Biochemist: A histidine beside a pair of cysteines marks this site on an HMA domain-containing protein from Campylobacteraceae.

The target sequence, possibly a single domain of that protein, is MKTFEANNIHCQNCANTIKNALEDDFGKIEVDLSKEPRQVRVDLKDSEVEKFKSEMADLGFDIIKEL

The starting minibinder, 80 residues long, is NFKEALRAILRAVATDDPEERRRIIHRNAGGIDSPNDLYVILMMAAMAGVITERQFRRLVAEAQSGSRSFKDILNEVAEQ

Here is the predicted structure of the unmutated complex.
């Protein structure tokens, strides 16, 4: 399970968009709206991390760092 | 493919090229049928300065009330 901080996740609609767009490709995604910056948790292989970051950026939810 | 339409529009909204943005939104607006995704597009457009906060509130209300189609709303965003 990997945890990332990400920009621009303002509400549940953003979280739902991320899940709907990416879960088919990466598996279950959890978005923690109680944190600032917001956190995204997903069980990624190390080889998938760069693709995940690229797809998050394409949606406008740039990854800040992995925790 | 709705994932491709959403991604194309969100990237276009972030771009400083109004002609390319208009073209991409017109091409892809028909692929946006989720209220959740429309809301995110409108929010990101407002954050990018493509629409004003006042326009954002009005367009969200029109989508929620059903008074305008998602396609008509997105075409208005495209013309900004």
């Amino acid at each position: 399970m990997k945890t990332f901080e990400a920009n621009n996740i303002h509400c549940q609609n953003c979280a739902n968009t991320i899940k709907n767009a990416l879960e088919d490709d990466f598996g279950k995604i959890e978005v923690d709206l109680s944190k600032e910056p917001r956190q995204v948790r997903v069980d990624l292989k190390d080889s998938e991390v760069e693709k995940f970051k690229s797809e998050m950026a394409d949606l406008g939810f740039d990854i800040i760092k992995e925790l | 493919n709705f994932k491709e339409a959403l991604r194309a529009i969100l990237r276009a909204v972030a771009t400083d090229d109004p002609e390319e943005r208009r073209r991409i939104i017109h091409r892809n607006a028909g692929g946006i049928d989720s209220p959740n995704d429309l809301y995110v597009i409108l929010m990101m457009a407002a954050m990018a300065g493509v629409i004003t906060e006042r326009q954002f509130r009005r367009l969200v209300a029109e989508a929620q009330s059903g008074s305008r189609s998602f396609k008509d709303i997105l075409n208005e965003v495209a013309e900004q």

How should I read the comparisons?

Structural biologist: Every structure and binding outcome here is a prediction, with no measured affinity behind it. Each trial makes one change to the incumbent, the best binder so far, and is judged against it.

Biochemist: What does p.Asn36Tyr do in the binder's helix 3?

Structural biologist: Asn36 only grazes the target's Asn13, Asn16 and Thr17. With tyrosine, predicted affinity is lower, so the starting design stays. The complex cannot be modelled reliably, perhaps because the ring is too bulky to sit against that target helix.

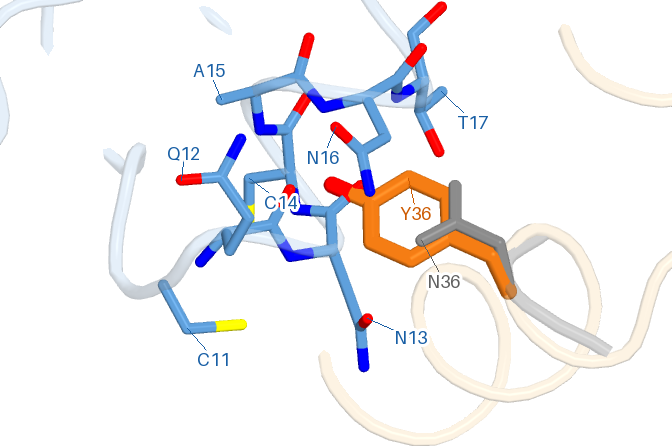
The change p.Asn36Tyr, with the old side chain gray, the new one orange, and target residues including Asn13, Asn16 and Thr17 blue. In every panel, a dashed line is a polar contact in that particular model; the text goes by what most predictions agree on, which may be fewer bonds.

Biochemist: And p.Met44Arg, further along that helix?

Structural biologist: Met44 rests against Gly60 in a target loop. Arginine is expected to help, and this variant becomes the incumbent. Arg44 hydrogen-bonds to the target backbone at Leu59 and Gly60 and lies against Gly60 and Phe61. Its guanidinium probably gives backbone carbonyls the donors that methionine lacks.

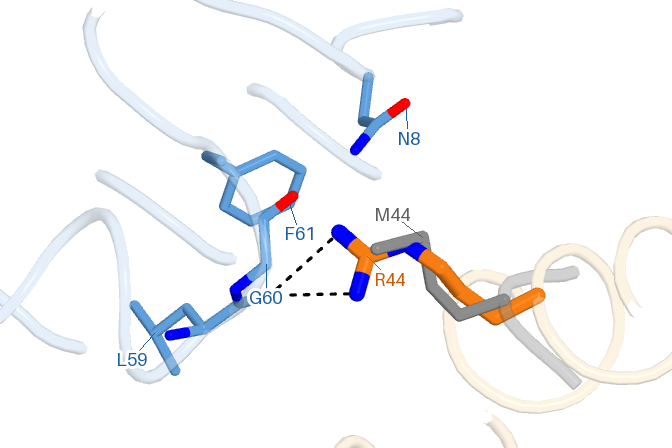
The change p.Met44Arg beside target Leu59, Gly60 and Phe61.

Biochemist: What about the same substitution next door, p.Met43Arg?

Structural biologist: Met43 touches the target's His10 and Cys14. Predicted affinity is lower, and methionine stays. No dependable binding arrangement emerges; this patch may prefer a nonpolar neighbour to a charge.

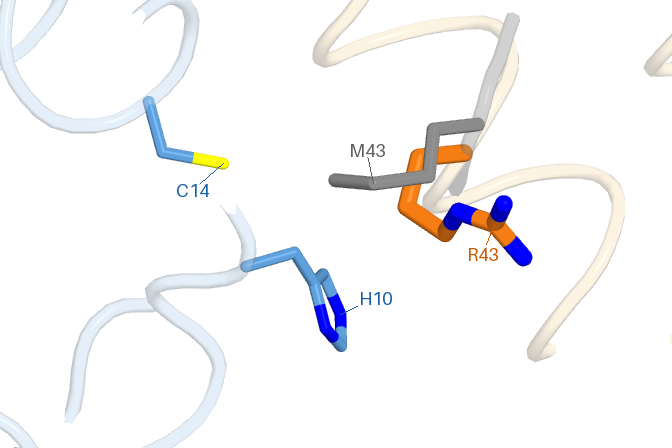
The change p.Met43Arg beside target His10 and Cys14.

Biochemist: How does p.Val40Asn fare?

Structural biologist: Val40, in helix 3, nestles against target Asn13 and Cys14. The change is expected to hurt badly and is dropped. The binder's placement becomes uncertain, plausibly because burying an amide costs hydrogen bonds to water without replacing them.

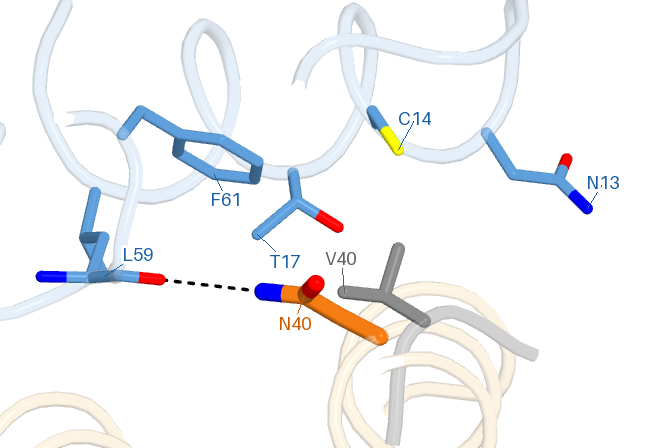
The change p.Val40Asn near target Asn13, Cys14 and Thr17.

Biochemist: And removing a hydroxyl with p.Tyr39Phe?

Structural biologist: Tyr39, also in helix 3, leans on target Cys11 and Asn13. Predicted affinity is higher, so Phe39 joins the incumbent. The ring keeps only its Asn13 contact, while binder Met43 loses target Cys14 and binder Arg44 loses its hydrogen bond to target Gly60. The contacts do not explain the gain.

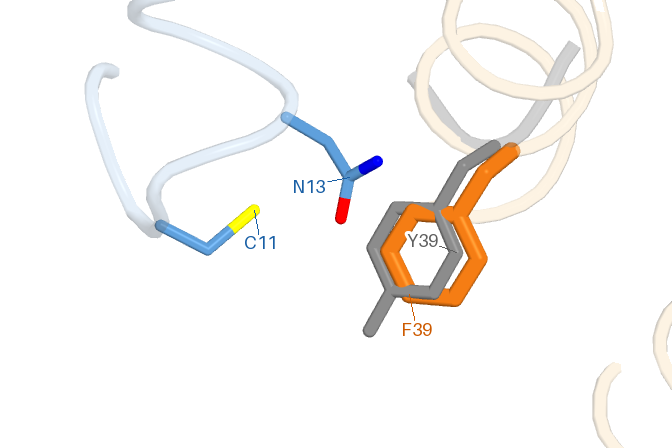
The change p.Tyr39Phe beside target Cys11 and Asn13.

Biochemist: Over in helix 1, what comes of p.Leu6Lys?

Structural biologist: Leu6 meets the target's Leu59. With lysine, predicted affinity is far lower, and leucine is retained. There is no trustworthy model of the complex, but a charge would probably disrupt this hydrophobic pairing.

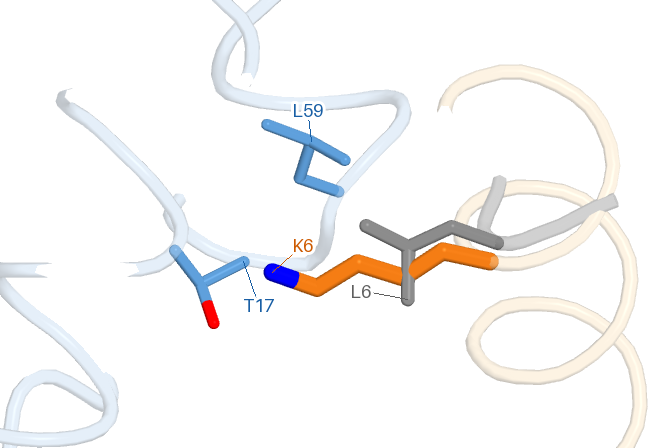
The change p.Leu6Lys near target Thr17 and Leu59.

Biochemist: What about p.Leu6Phe?

Structural biologist: This replaces the same leucine against target Leu59. It too is expected to hurt greatly, so Leu6 stays. Again the binder has no clear placement. Taken together, these trials suggest that the position needs the size and shape of leucine as well as its hydrophobicity.

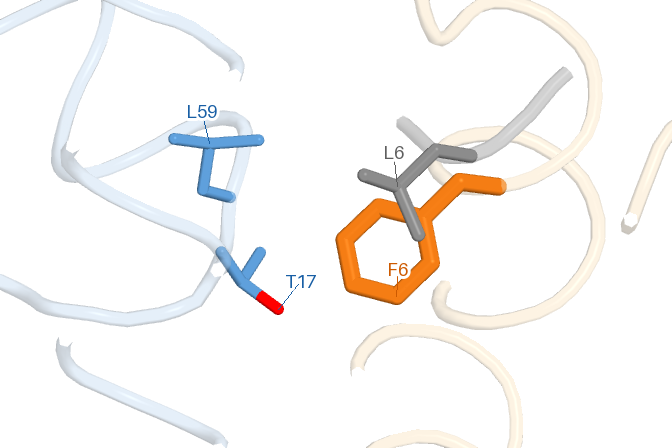
The change p.Leu6Phe near target Thr17 and Leu59.

Biochemist: Back in helix 3, what does p.Met43His do?

Structural biologist: In the incumbent, Met43 touches only target His10. Predicted affinity is lower with histidine, which is set aside. His43 keeps that contact and binder Phe39 reaches target Cys11, but binder Met47 leaves target His10, and binder Asn36 loses hydrogen bonds to target Asn13 and Thr17. A flexible, nonpolar chain may fit here better than either polar replacement.

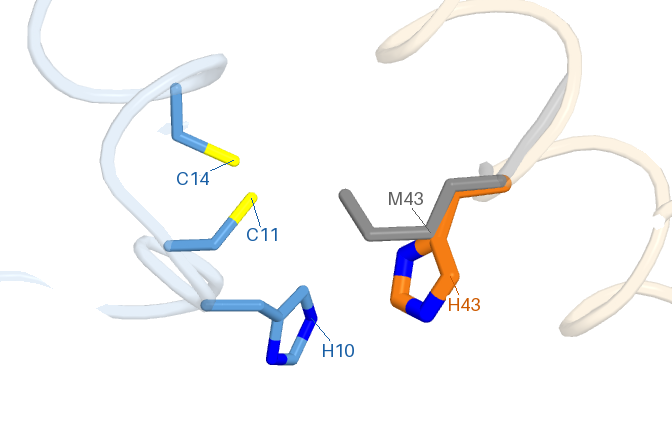
The change p.Met43His beside target His10, Cys11 and Cys14.

Biochemist: And p.Lys3Tyr, near the start of helix 1?

Structural biologist: Lys3 lies against target Ala21 and hydrogen-bonds to its backbone. Tyrosine gives much lower predicted affinity, so lysine remains. The new contacts are uncertain. Losing a positive charge near the target's Asp24 and Asp25 may contribute.

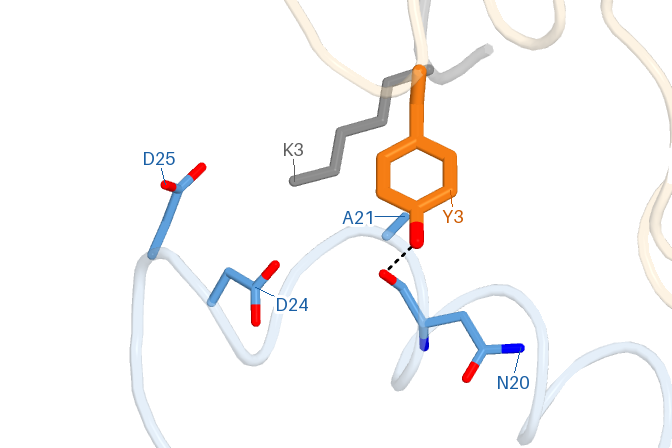
The change p.Lys3Tyr near target Ala21, Asp24 and Asp25.

Biochemist: A turn further on, how about p.Arg7His?

Structural biologist: Arg7 forms a salt bridge with target Glu55 and touches target Leu59. The change is expected to hurt severely and is not kept. No convincing complex is predicted. Histidine, short and mostly neutral, is probably a poor partner for this acidic stretch.

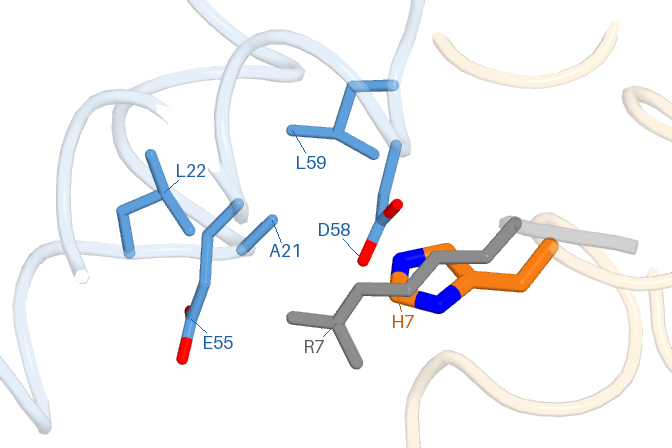
The change p.Arg7His near target Glu55, Asp58 and Leu59.

Biochemist: What happens on restoring methionine with p.Arg44Met?

Structural biologist: Arg44 currently hydrogen-bonds to the backbone of target Leu59 and rests on target Gly60. Predicted affinity is far lower without it, so the incumbent stands. The binder can no longer be placed with confidence, which fits the idea that the backbone hydrogen bond helps anchor it.

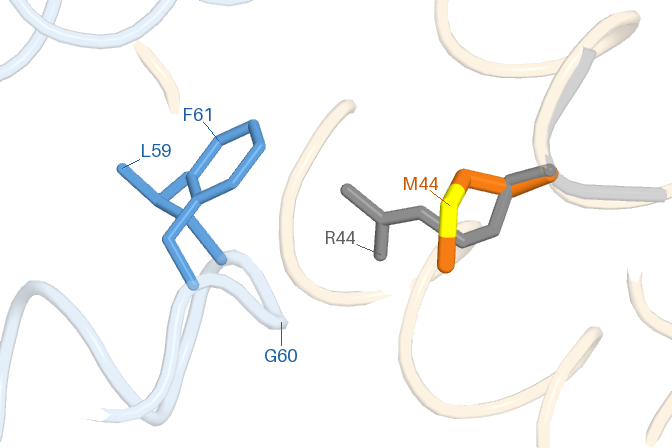
The change p.Arg44Met beside target Leu59, Gly60 and Phe61.

Biochemist: What about p.Phe2Val in helix 1?

Structural biologist: Phe2 just brushes target Asn20. Valine is expected to hurt, and phenylalanine stays. Val2 makes no consistent contact with the target. The ring may offer useful reach or support the binder's own fold, though so faint a contact cannot settle that.

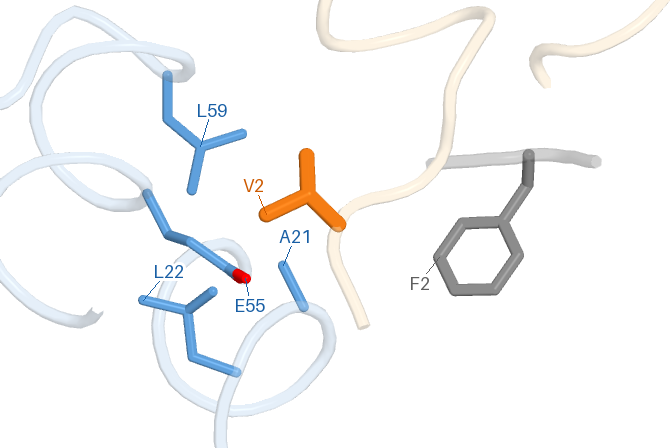
The change p.Phe2Val with target Ala21, Leu22, Glu55 and Leu59.

Biochemist: And p.Asp37Ala in helix 3?

Structural biologist: Asp37 hydrogen-bonds to target Thr17. With alanine, predicted affinity is far higher, making this the incumbent. Ala37 bonds to that threonine through its own backbone. Binder Phe2 settles onto target Asn20 and Ala21, and binder Lys3 takes over Arg7's salt bridge to target Glu55, although hydrogen bonds to the target backbone at Asn13 and Ala21 disappear. Removing a carboxylate that is costly to bury may let the surfaces fit more closely.

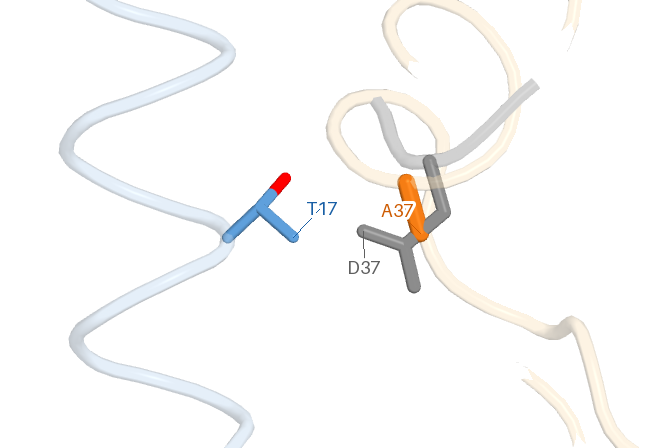
The change p.Asp37Ala beside target Thr17.

Biochemist: How does p.Val40Met turn out?

Structural biologist: Val40 still sits against target Asn13 and Cys14. Methionine is expected to hurt a great deal, so valine remains. Met40 touches the target's Cys14, Thr17 and Phe61, but binder Ala37 loses its bond to target Thr17, and binder Arg44 slips off target Gly60. The longer chain probably wedges the surfaces apart. Alongside the asparagine result, this points to a small, nonpolar space.

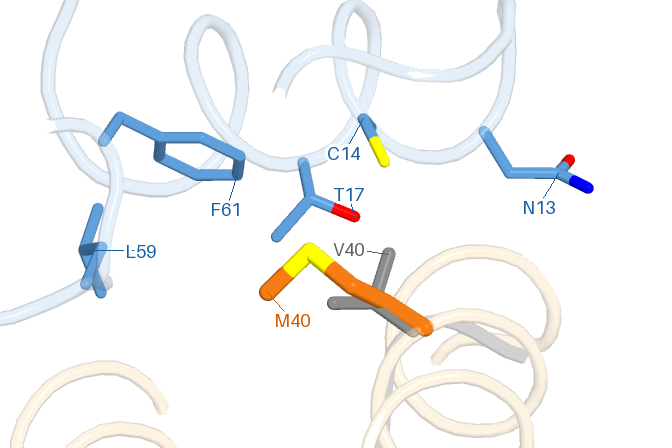
The change p.Val40Met near target Cys14, Thr17 and Phe61.

Biochemist: What does p.Arg7Lys do?

Structural biologist: Arg7 now lies against target Asp58 and forms a salt bridge with it. Predicted affinity is higher with lysine, which is carried forward. Lys7 keeps those contacts and also pairs with target Glu55. Unlike histidine it preserves charge and reach, and its compact tip may fit between the acids better than arginine's.

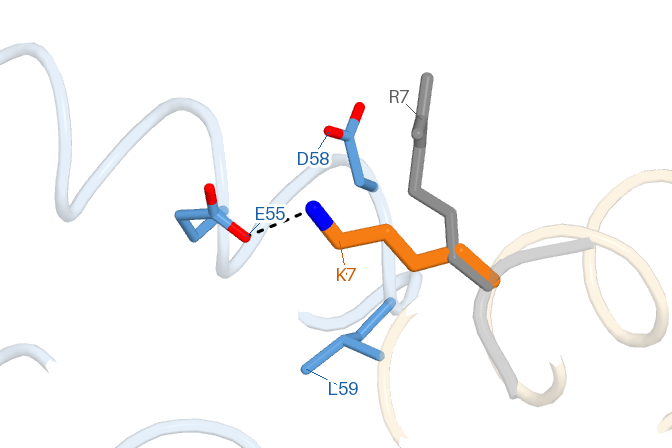
The change p.Arg7Lys beside target Glu55, Asp58 and Leu59.

Biochemist: And returning the hydroxyl with p.Phe39Tyr?

Structural biologist: Phe39 now touches target Cys11 and Asn13. Predicted affinity is essentially unchanged, so the incumbent keeps phenylalanine. Tyrosine makes the same contacts, while binder Asn36 loses a hydrogen bond to target Asn13. Any preference between the rings seems to depend on the surrounding sequence.

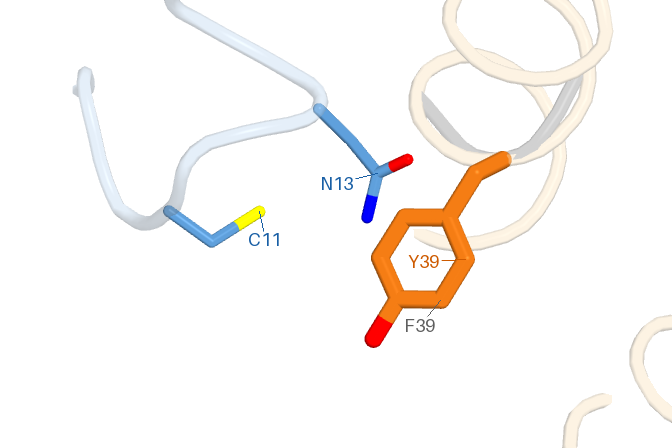
The change p.Phe39Tyr beside target Cys11 and Asn13.

Biochemist: What about p.Ser34Asp, in the loop before helix 3?

Structural biologist: Ser34 scarcely reaches target Asn20. Aspartate is expected to help and is adopted. It hydrogen-bonds to that asparagine, while binder Lys3 shifts its packing from target Ala21 to Glu55. The longer side chain probably brings an acceptor within range of the amide.

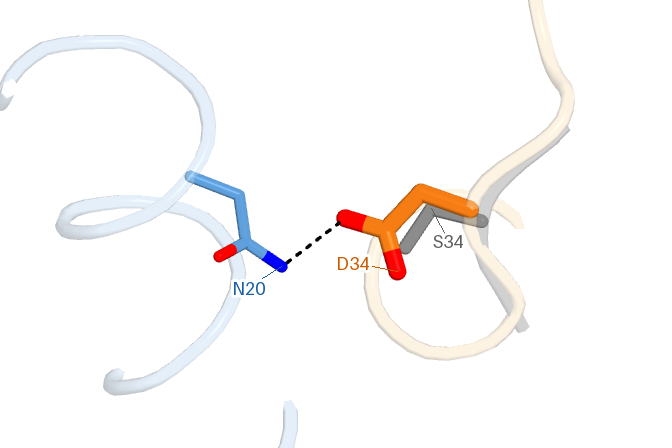
The change p.Ser34Asp beside target Asn20.

Biochemist: Which design ranks highest overall?

Structural biologist: The one combining p.Arg7Lys, p.Ser34Asp, p.Asp37Ala, p.Tyr39Phe and p.Met44Arg. Its predicted affinity is far higher than the starting design's, and its interface is modelled with confidence.

Its sequence is NFKEALKAILRAVATDDPEERRRIIHRNAGGIDDPNALFVILMRAAMAGVITERQFRRLVAEAQSGSRSFKDILNEVAEQ

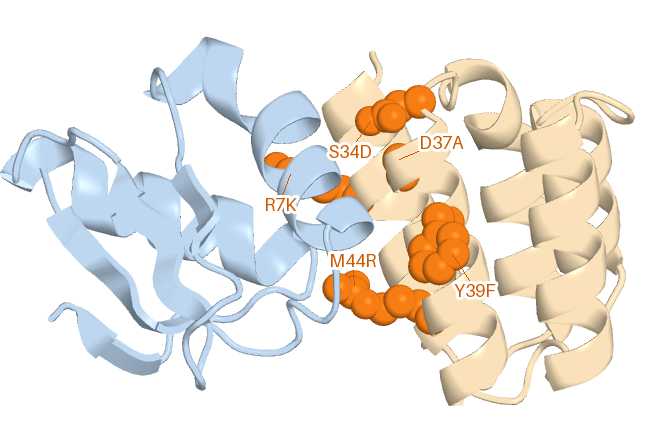
The whole final complex, with the target pale blue, the binder pale orange, and side chains that differ from the start as orange spheres.

Biochemist: So what does this target want from a binder?

Structural biologist: On binder helix 1, the predictions favor long, positive side chains, with Lys3 and Lys7 facing the acidic patch of target Asp25, Glu55 and Asp58. Binder Leu6 and Leu10 cover target Leu59, and the binder's Phe2 ring rests on target Asn20 and Ala21.

On helix 3, they favor a small Ala37 by target Thr17, an aromatic ring at position 39, compact Val40 against target Asn13 and Cys14, and flexible Met43 on target His10. Hydrogen bonds surround this packing: binder Asp34 to target Asn20, binder Asn36 to target Asn13 and Asn16, and binder Arg44 to the backbone of target Leu59.

They argue against lysine or an aromatic ring at binder position 6, polarity or extra length at 40, bulk at 36, a carboxylate at 37, polar residues at 43, and giving up the basic side chains at 3, 7 or 44.